# A minibinder for a salmonid inhibitor of apoptosis protein

An arginine, long and positively charged, stands at one end of a helical surface on inhibitor of apoptosis protein-like isoform X2 from Salmoninae. Beyond it, this surface of the target mixes leucines and valines with polar and charged side chains.

Target sequence: MPAHLDYVAMRESELLNGERGNIVKGLNEANIKLLVDILFNQKVINQFEKEAIMETHGRADKARALVDMTYAKGERVSELMITLLKDVDPVLFNGIFLKADSMDGSPVFNMR

The starting design is a minibinder of 90 residues: MDIEEVREVADELEKFIEENKNKNNPRVKYLQEKMISTLRLIKSGKLSDEDIEWKLLLLDILAKRLKKYSGLPYDKIYAMRFARILKRSQ

Predicted starting complex, target first:
Amino acid sequence: MPAHLDYVAMRESELLNGERGNIVKGLNEANIKLLVDILFNQKVINQFEKEAIMETHGRADKARALVDMTYAKGERVSELMITLLKDVDPVLFNGIFLKADSMDGSPVFNMR
Amino acid sequence: MDIEEVREVADELEKFIEENKNKNNPRVKYLQEKMISTLRLIKSGKLSDEDIEWKLLLLDILAKRLKKYSGLPYDKIYAMRFARILKRSQ
């Protein structure tokens, strides 16, 4: 019975794929390039995969290719993608995944 | 994989993060918190060797990002010990 940690690992891909549309709408081209560069430099994607994303015409189609590529690589890459999204674009991340922080959905409580 | 060495490196990295907690830079704070939660999960004893190897890769990526934002040698403290552990598991 593989009941130990598998269900926890699978949640990240469900989050990534479930919010695909919102991620695609919100990612700007500079952050797409930054994410692709990080993934390539860390050998998560290869040169052909990097080119497939970056040669795609249009920001939204690039974002779609990036999300689909990282989702297709499984739970671990999906976790990395979500983590990097908050790192490179915390405003977009908080707007999509806001309920992860219980404080008040704002980074500064005095700005409520 | 040598689980005791992994726990030792995780303890050392967690202590380094605690000694250098940054309350004023939200990006550094986030990355530090993500690293601490990941280190605690590694130390929990609940992960398979394969999951631990992946978490070590995640930590390496986060350490490089933290070095970039903080100027502190997160990558050197972690990457040298981490790379040695992974080489022996191949």

All structures and binding outcomes described here are computed predictions, and none comes from an assay. Each trial mutates the incumbent, meaning the best design so far, and is compared with it. Mutations are always in the binder.

## The binder's second and third helices

Trial 1 makes Y30E/L57A, and the pair is expected to reduce affinity. An acid replaces an aromatic ring on helix 2, while a leucine on helix 3 shrinks to alanine. Neither the start nor the variant can be placed reliably on the target, so there are no contacts to compare.

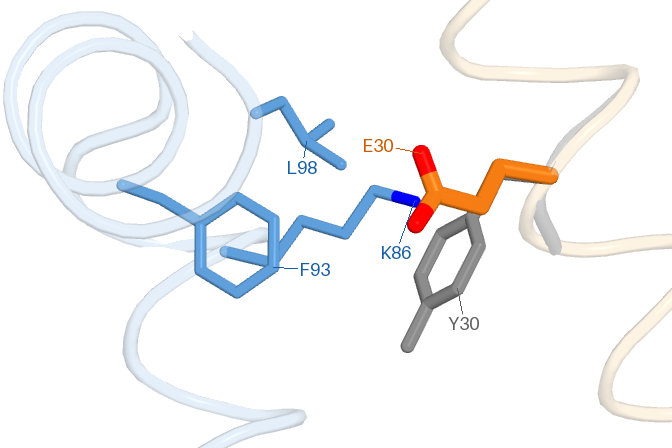
Y30E with target K86, F93 and L98, showing the old side chain in gray, the new one in orange and target residues in blue. Each close-up shows one of several predicted models, with close polar atoms joined by dashes; the text follows the consensus of the predictions, so the two can differ.

In trial 2, R65K on helix 3 lowers predicted affinity. Lysine keeps the positive charge but lacks arginine's broad guanidinium group. Charge alone may therefore be insufficient here, although the binding geometry is too uncertain to show why.

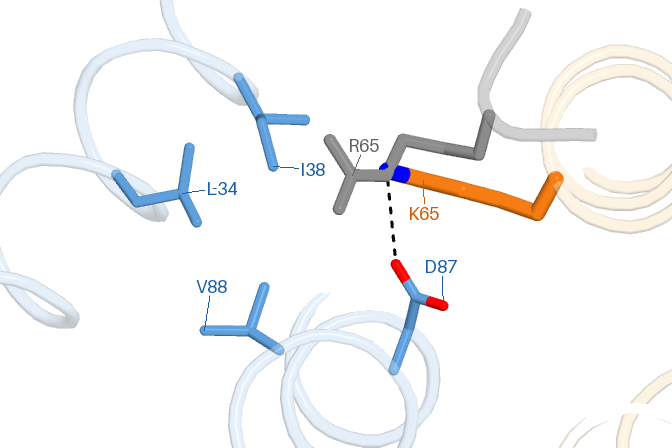
R65K with target L34, I38, D87 and V88.

W54H, in trial 3, is also expected to reduce affinity. Histidine puts a smaller, more polar ring on helix 3. Lost nonpolar surface is a possible cause, but neither design has a dependable pose to support this.

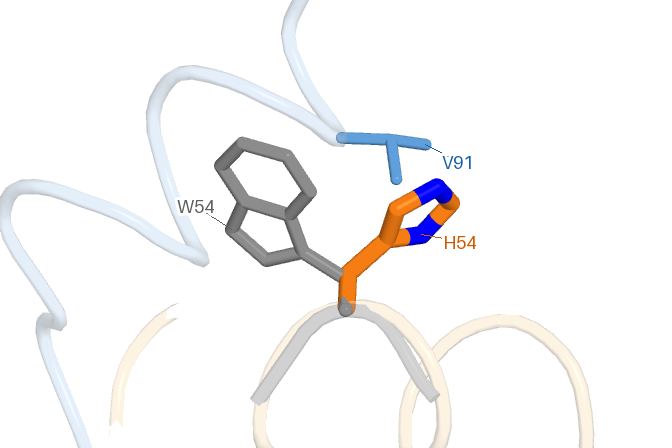
W54H shown with target V91.

Trial 4 tests R65L, and predicted affinity falls. Leucine has neither the charge nor the hydrogen-bonding groups of arginine. Together with the lysine result, this suggests a preference for arginine itself, though its partners remain unresolved.

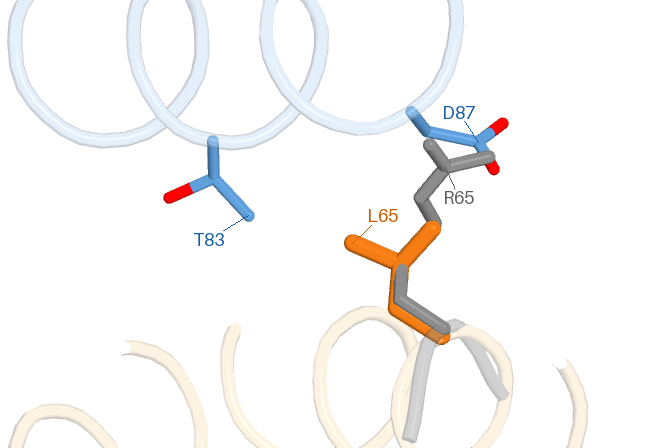
R65L alongside target T83 and D87.

With W54E in trial 5, affinity is again expected to drop. There is still no trustworthy pose, but two smaller, polar replacements now trail tryptophan, hinting that its large ring is useful.

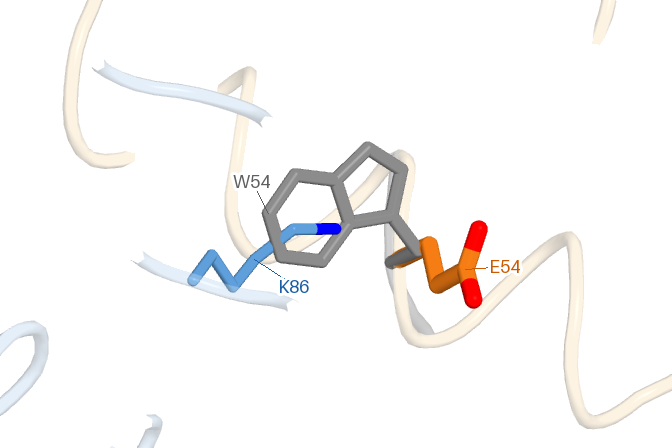
W54E shown with target K86.

Trial 6 introduces D51W and leaves predicted affinity about the same. Exchanging a small acid on helix 3 for a bulky aromatic does not settle the binder's placement, and the mutation is not kept.

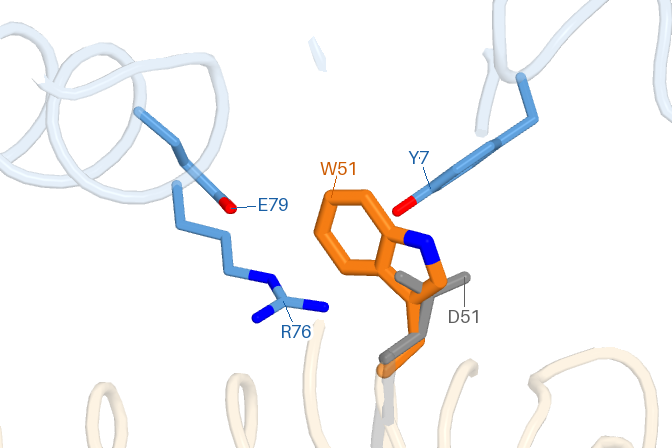
D51W with target Y7, R76 and E79.

In trial 7, I61E is expected to reduce affinity. A charge may be unwelcome at this nonpolar position on helix 3, though no reliable contacts are available to check. The starting design remains the incumbent.

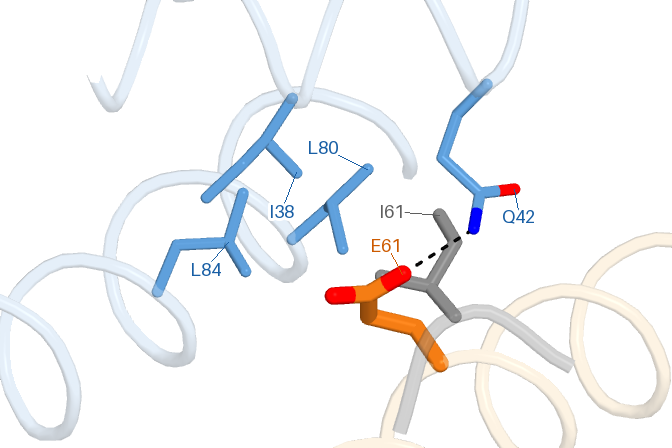
I61E with target I38, Q42, L80 and L84.

Trial 8 combines Y30F/I61V and is expected to enhance affinity greatly. The binder now takes a well-defined pose, in which F30 rests against target T83 and K86, and V61 against target Q42 and L80. Each mutation trims a side chain while preserving a nonpolar surface: one removes a hydroxyl, the other a single carbon. That may allow a closer fit, but their contributions cannot be separated. Both are carried forward in the new incumbent.

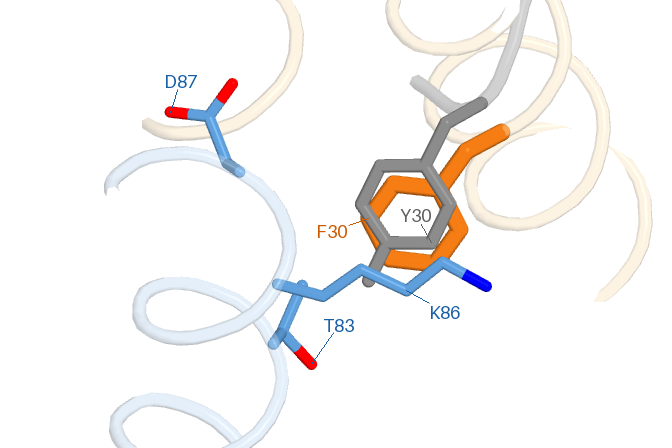
Y30F with target T83, K86 and D87.

## Helix 3 along target R76 and Q42

Trial 9, E50F/D60S, brings a large drop in predicted affinity. In the incumbent, E50 lies against target R76 and forms a salt bridge with it, while D60 hydrogen-bonds to target Q42. The variant has no reliable pose. Phenylalanine cannot supply the salt bridge and serine may be too short for the hydrogen bond, so either could be responsible.

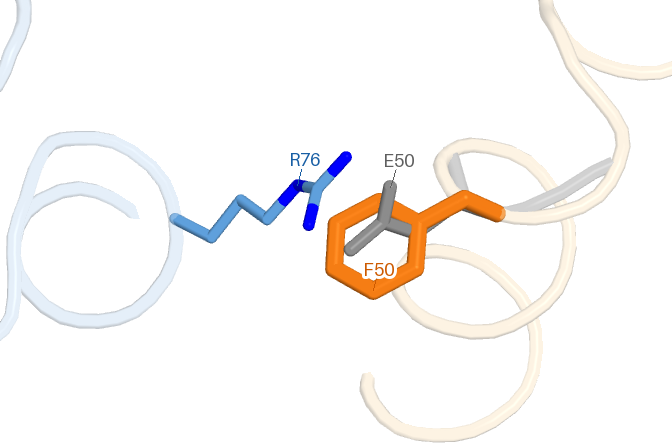
E50F shown with target R76.

L57H, in trial 10, is expected to reduce affinity. Leucine only grazes target Q42, and histidine makes similarly light contact with target Q42 and V44. Elsewhere, binder R27 gains a hydrogen bond to the backbone of target V88, and binder W54 gains one to target E79. These contacts do not explain the decline, and they show that added hydrogen bonds need not mean a better design.

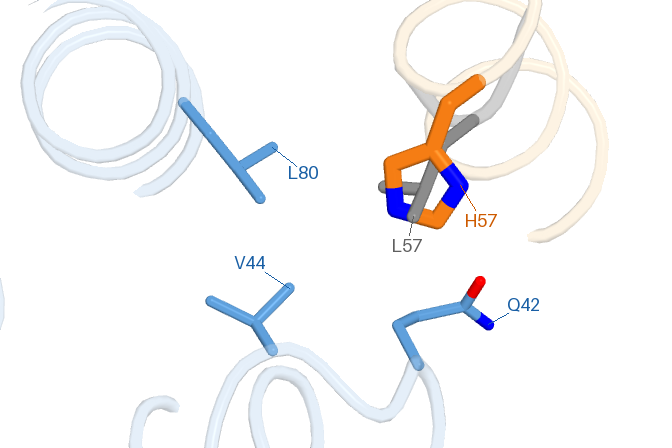
L57H with target Q42, V44 and L80.

Trial 11 makes E50W alone, and affinity is expected to fall sharply. The glutamate's salt bridge and packing with target R76 give way to an uncertain pose. Aromatic rings can stack on arginine, but this position appears to prefer an acid, which also fits trial 9.

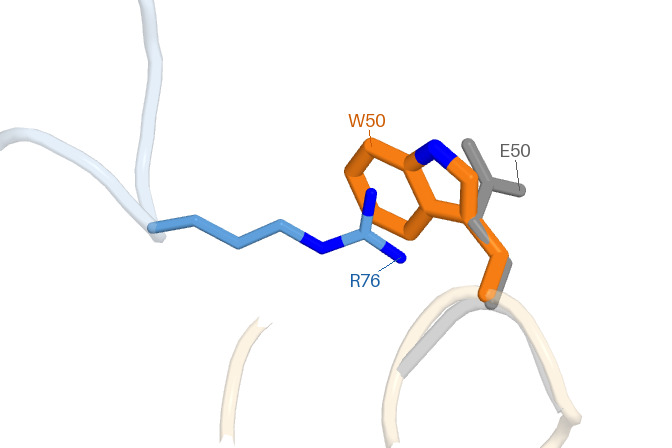
E50W shown with target R76.

In trial 12, W54D greatly reduces predicted affinity. The incumbent's tryptophan covers target R76, V77 and L80 and donates a hydrogen bond to the backbone of R76. Aspartate can reproduce neither role, and the binder loses its defined placement. A need for the broad indole ring would account for all three replacements tried here.

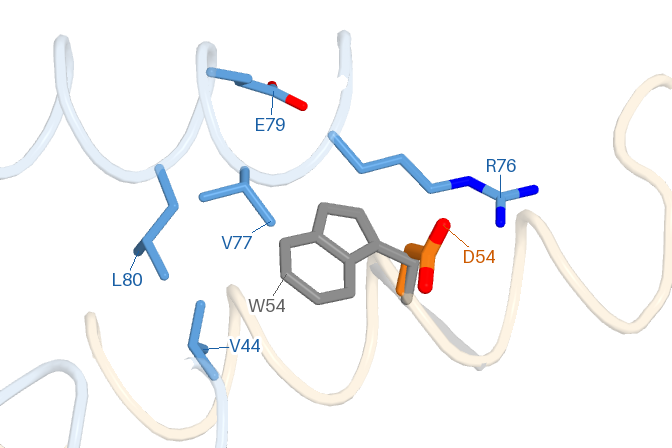
W54D with target V44, R76, V77, E79 and L80.

Trial 13 pairs K64A/R65Y, with a large loss of affinity expected. Before the change, binder K64 just brushes target Q42, whereas binder R65 lies against target I38 and forms a salt bridge with target D87. Afterward the pose is unresolved. The arginine's richer contacts and its earlier replacements make R65Y the likelier cause, but K64A is not tested alone.

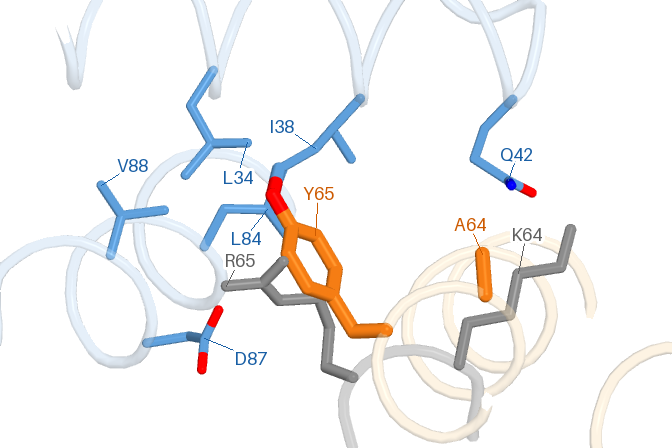
K64A/R65Y with target L34, I38, Q42, L84, D87 and V88.

E50D, in trial 14, is expected to enhance affinity. Aspartate keeps the negative charge on a side chain one carbon shorter. It touches target R76 only lightly, where glutamate has both packing and a salt bridge, so the contacts do not account for the gain. Perhaps the shorter acid retains electrostatic attraction with less flexibility to give up on binding. The variant becomes the incumbent.

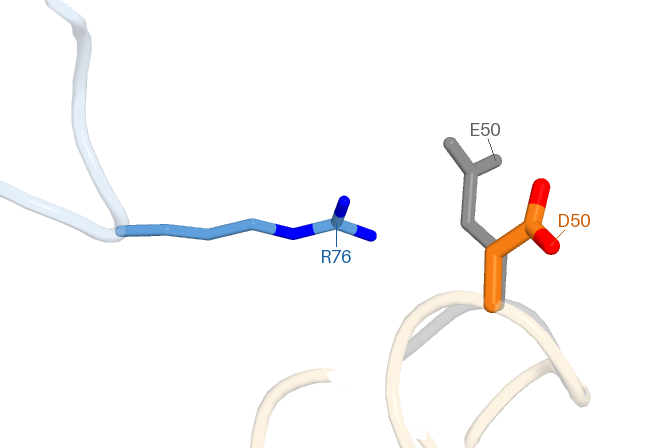
E50D shown with target R76.

Trial 15 changes the neighboring acid with D51L, and predicted affinity drops steeply. Binder D51 forms a salt bridge with target R76, and with leucine there the binder cannot be placed with confidence. The neutral result for D51W comes from a different background, with no settled pose to lose. This charge pair seems to matter once the rest of the interface is established.

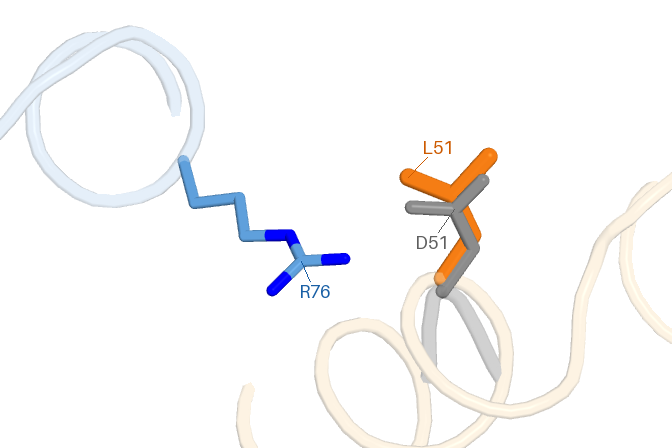
D51L shown with target R76.

## Around target T83 and D87, and farther afield

In trial 16, F30W is expected to reduce affinity substantially. In the current incumbent, F30 sits against target T83, K86 and D87. Tryptophan keeps the first two contacts but loses the one with D87. Its larger ring probably fits this spot less well, although that single lost contact may not explain so large an effect.

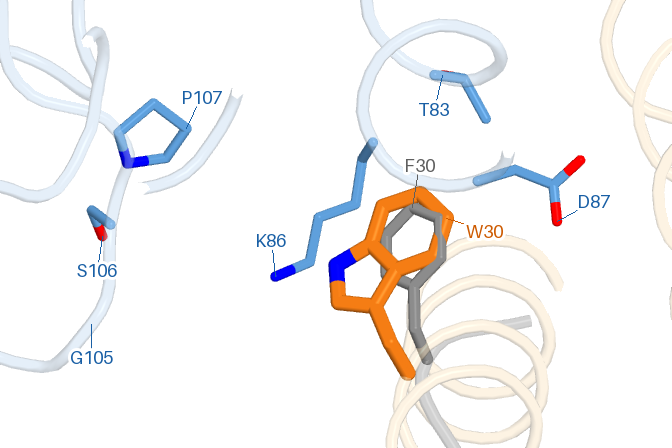
F30W with target T83, K86, D87, G105, S106 and P107.

Trial 17 tests F30W/L58A, and again a large reduction in affinity is predicted. Besides replacing the phenylalanine, it shortens a leucine that skims target E79 and L80, and no dependable pose remains. The smaller residue at 58 does not rescue the tryptophan, and its own cost is unclear because F30W alone is already so unfavorable.

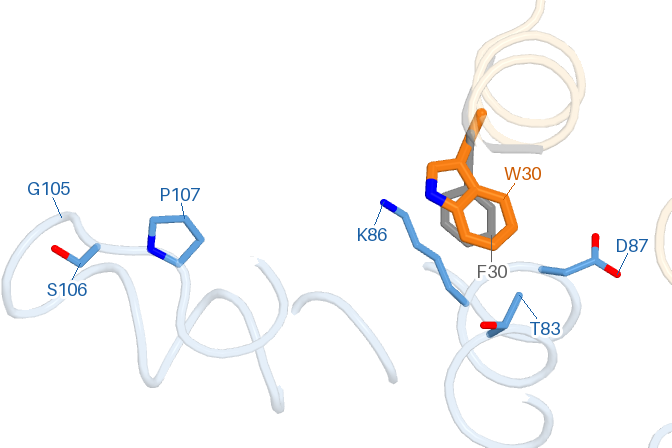
F30W in the double mutant, with target T83, K86, D87 and G105 to P107.

With Y69R in trial 18, affinity is expected to rise. The tyrosine on helix 3 rests against target D87 and hydrogen-bonds to it. Arginine instead forms a salt bridge with that aspartate and a hydrogen bond to its backbone, while binder K64 gains packing against target Q42. Matching the target's acid with a positive charge plausibly explains the improvement, and Y69R joins the incumbent.

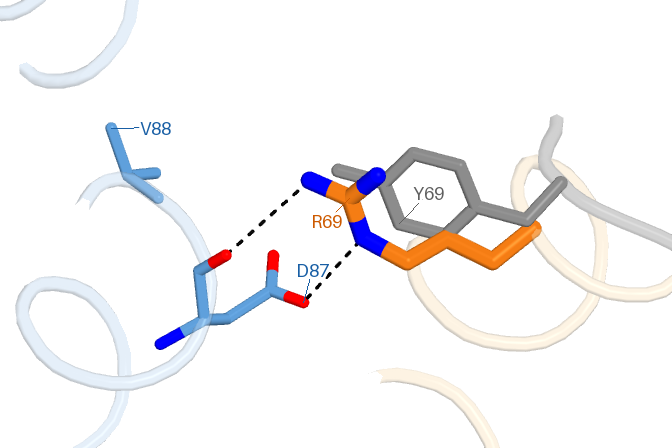
Y69R with target D87 and V88.

Trial 19, E8K, is expected to leave affinity essentially unchanged. This position on helix 1 makes no consistent contact with the target with either charge. Binder K64 loses its packing against target Q42, which suggests that this contact contributes little. The incumbent stays.

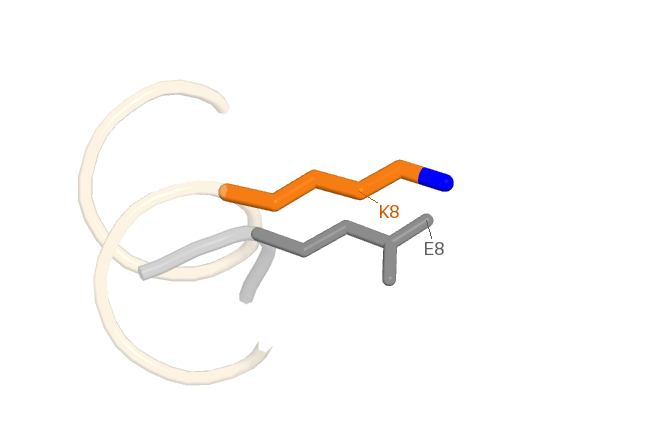
E8K, with no target residue near enough to be drawn.

## The interface as a whole

The best design overall is the one from trial 18. It carries Y30F/E50D/I61V/Y69R, has a confidently modelled interface, and is expected to have much higher affinity than the start.

Its sequence is: MDIEEVREVADELEKFIEENKNKNNPRVKFLQEKMISTLRLIKSGKLSDDDIEWKLLLLDVLAKRLKKRSGLPYDKIYAMRFARILKRSQ

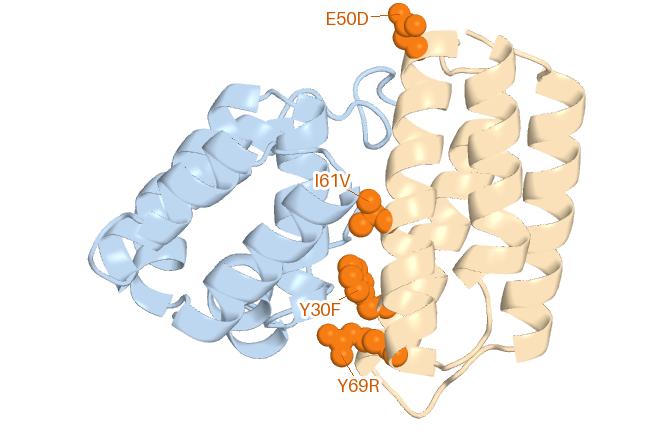
The final complex, with the target in pale blue, the binder in pale orange and side chains that differ from the start as orange spheres.

The predictions favor a binder that covers the nonpolar middle of the site and matches the charges at either end. In the middle, binder position 54 calls for tryptophan, which in the final design lies over target R76, V77 and L80 and hydrogen-bonds to target E79. A compact nonpolar side chain at 61 meets target Q42 and L80, and phenylalanine at 30 fits against target T83, K86 and D87. The gain from V61 and F30 is established only for the pair.

Near target R76, the predictions favor acids at binder positions 50 and 51. In the final design D51 supplies the salt bridge, and D50 makes a backbone hydrogen bond. Near target D87, they favor arginines at 65 and 69: both form salt bridges with it, and R65 also rests on target I38 and L84.

Other binder residues contribute contacts but are untested by mutation. K34 and K55 pair with target E79, L31 lies against target D87, and R27 reaches target P90 and the backbone of target D87 and V88.

To preserve predicted affinity, avoid replacing the acids facing target R76 with hydrophobic residues, putting smaller polar side chains at binder position 54, or exchanging the arginine at 65, even for lysine. Glutamate at 61, histidine at 57 and tryptophan at 30 are also disfavored.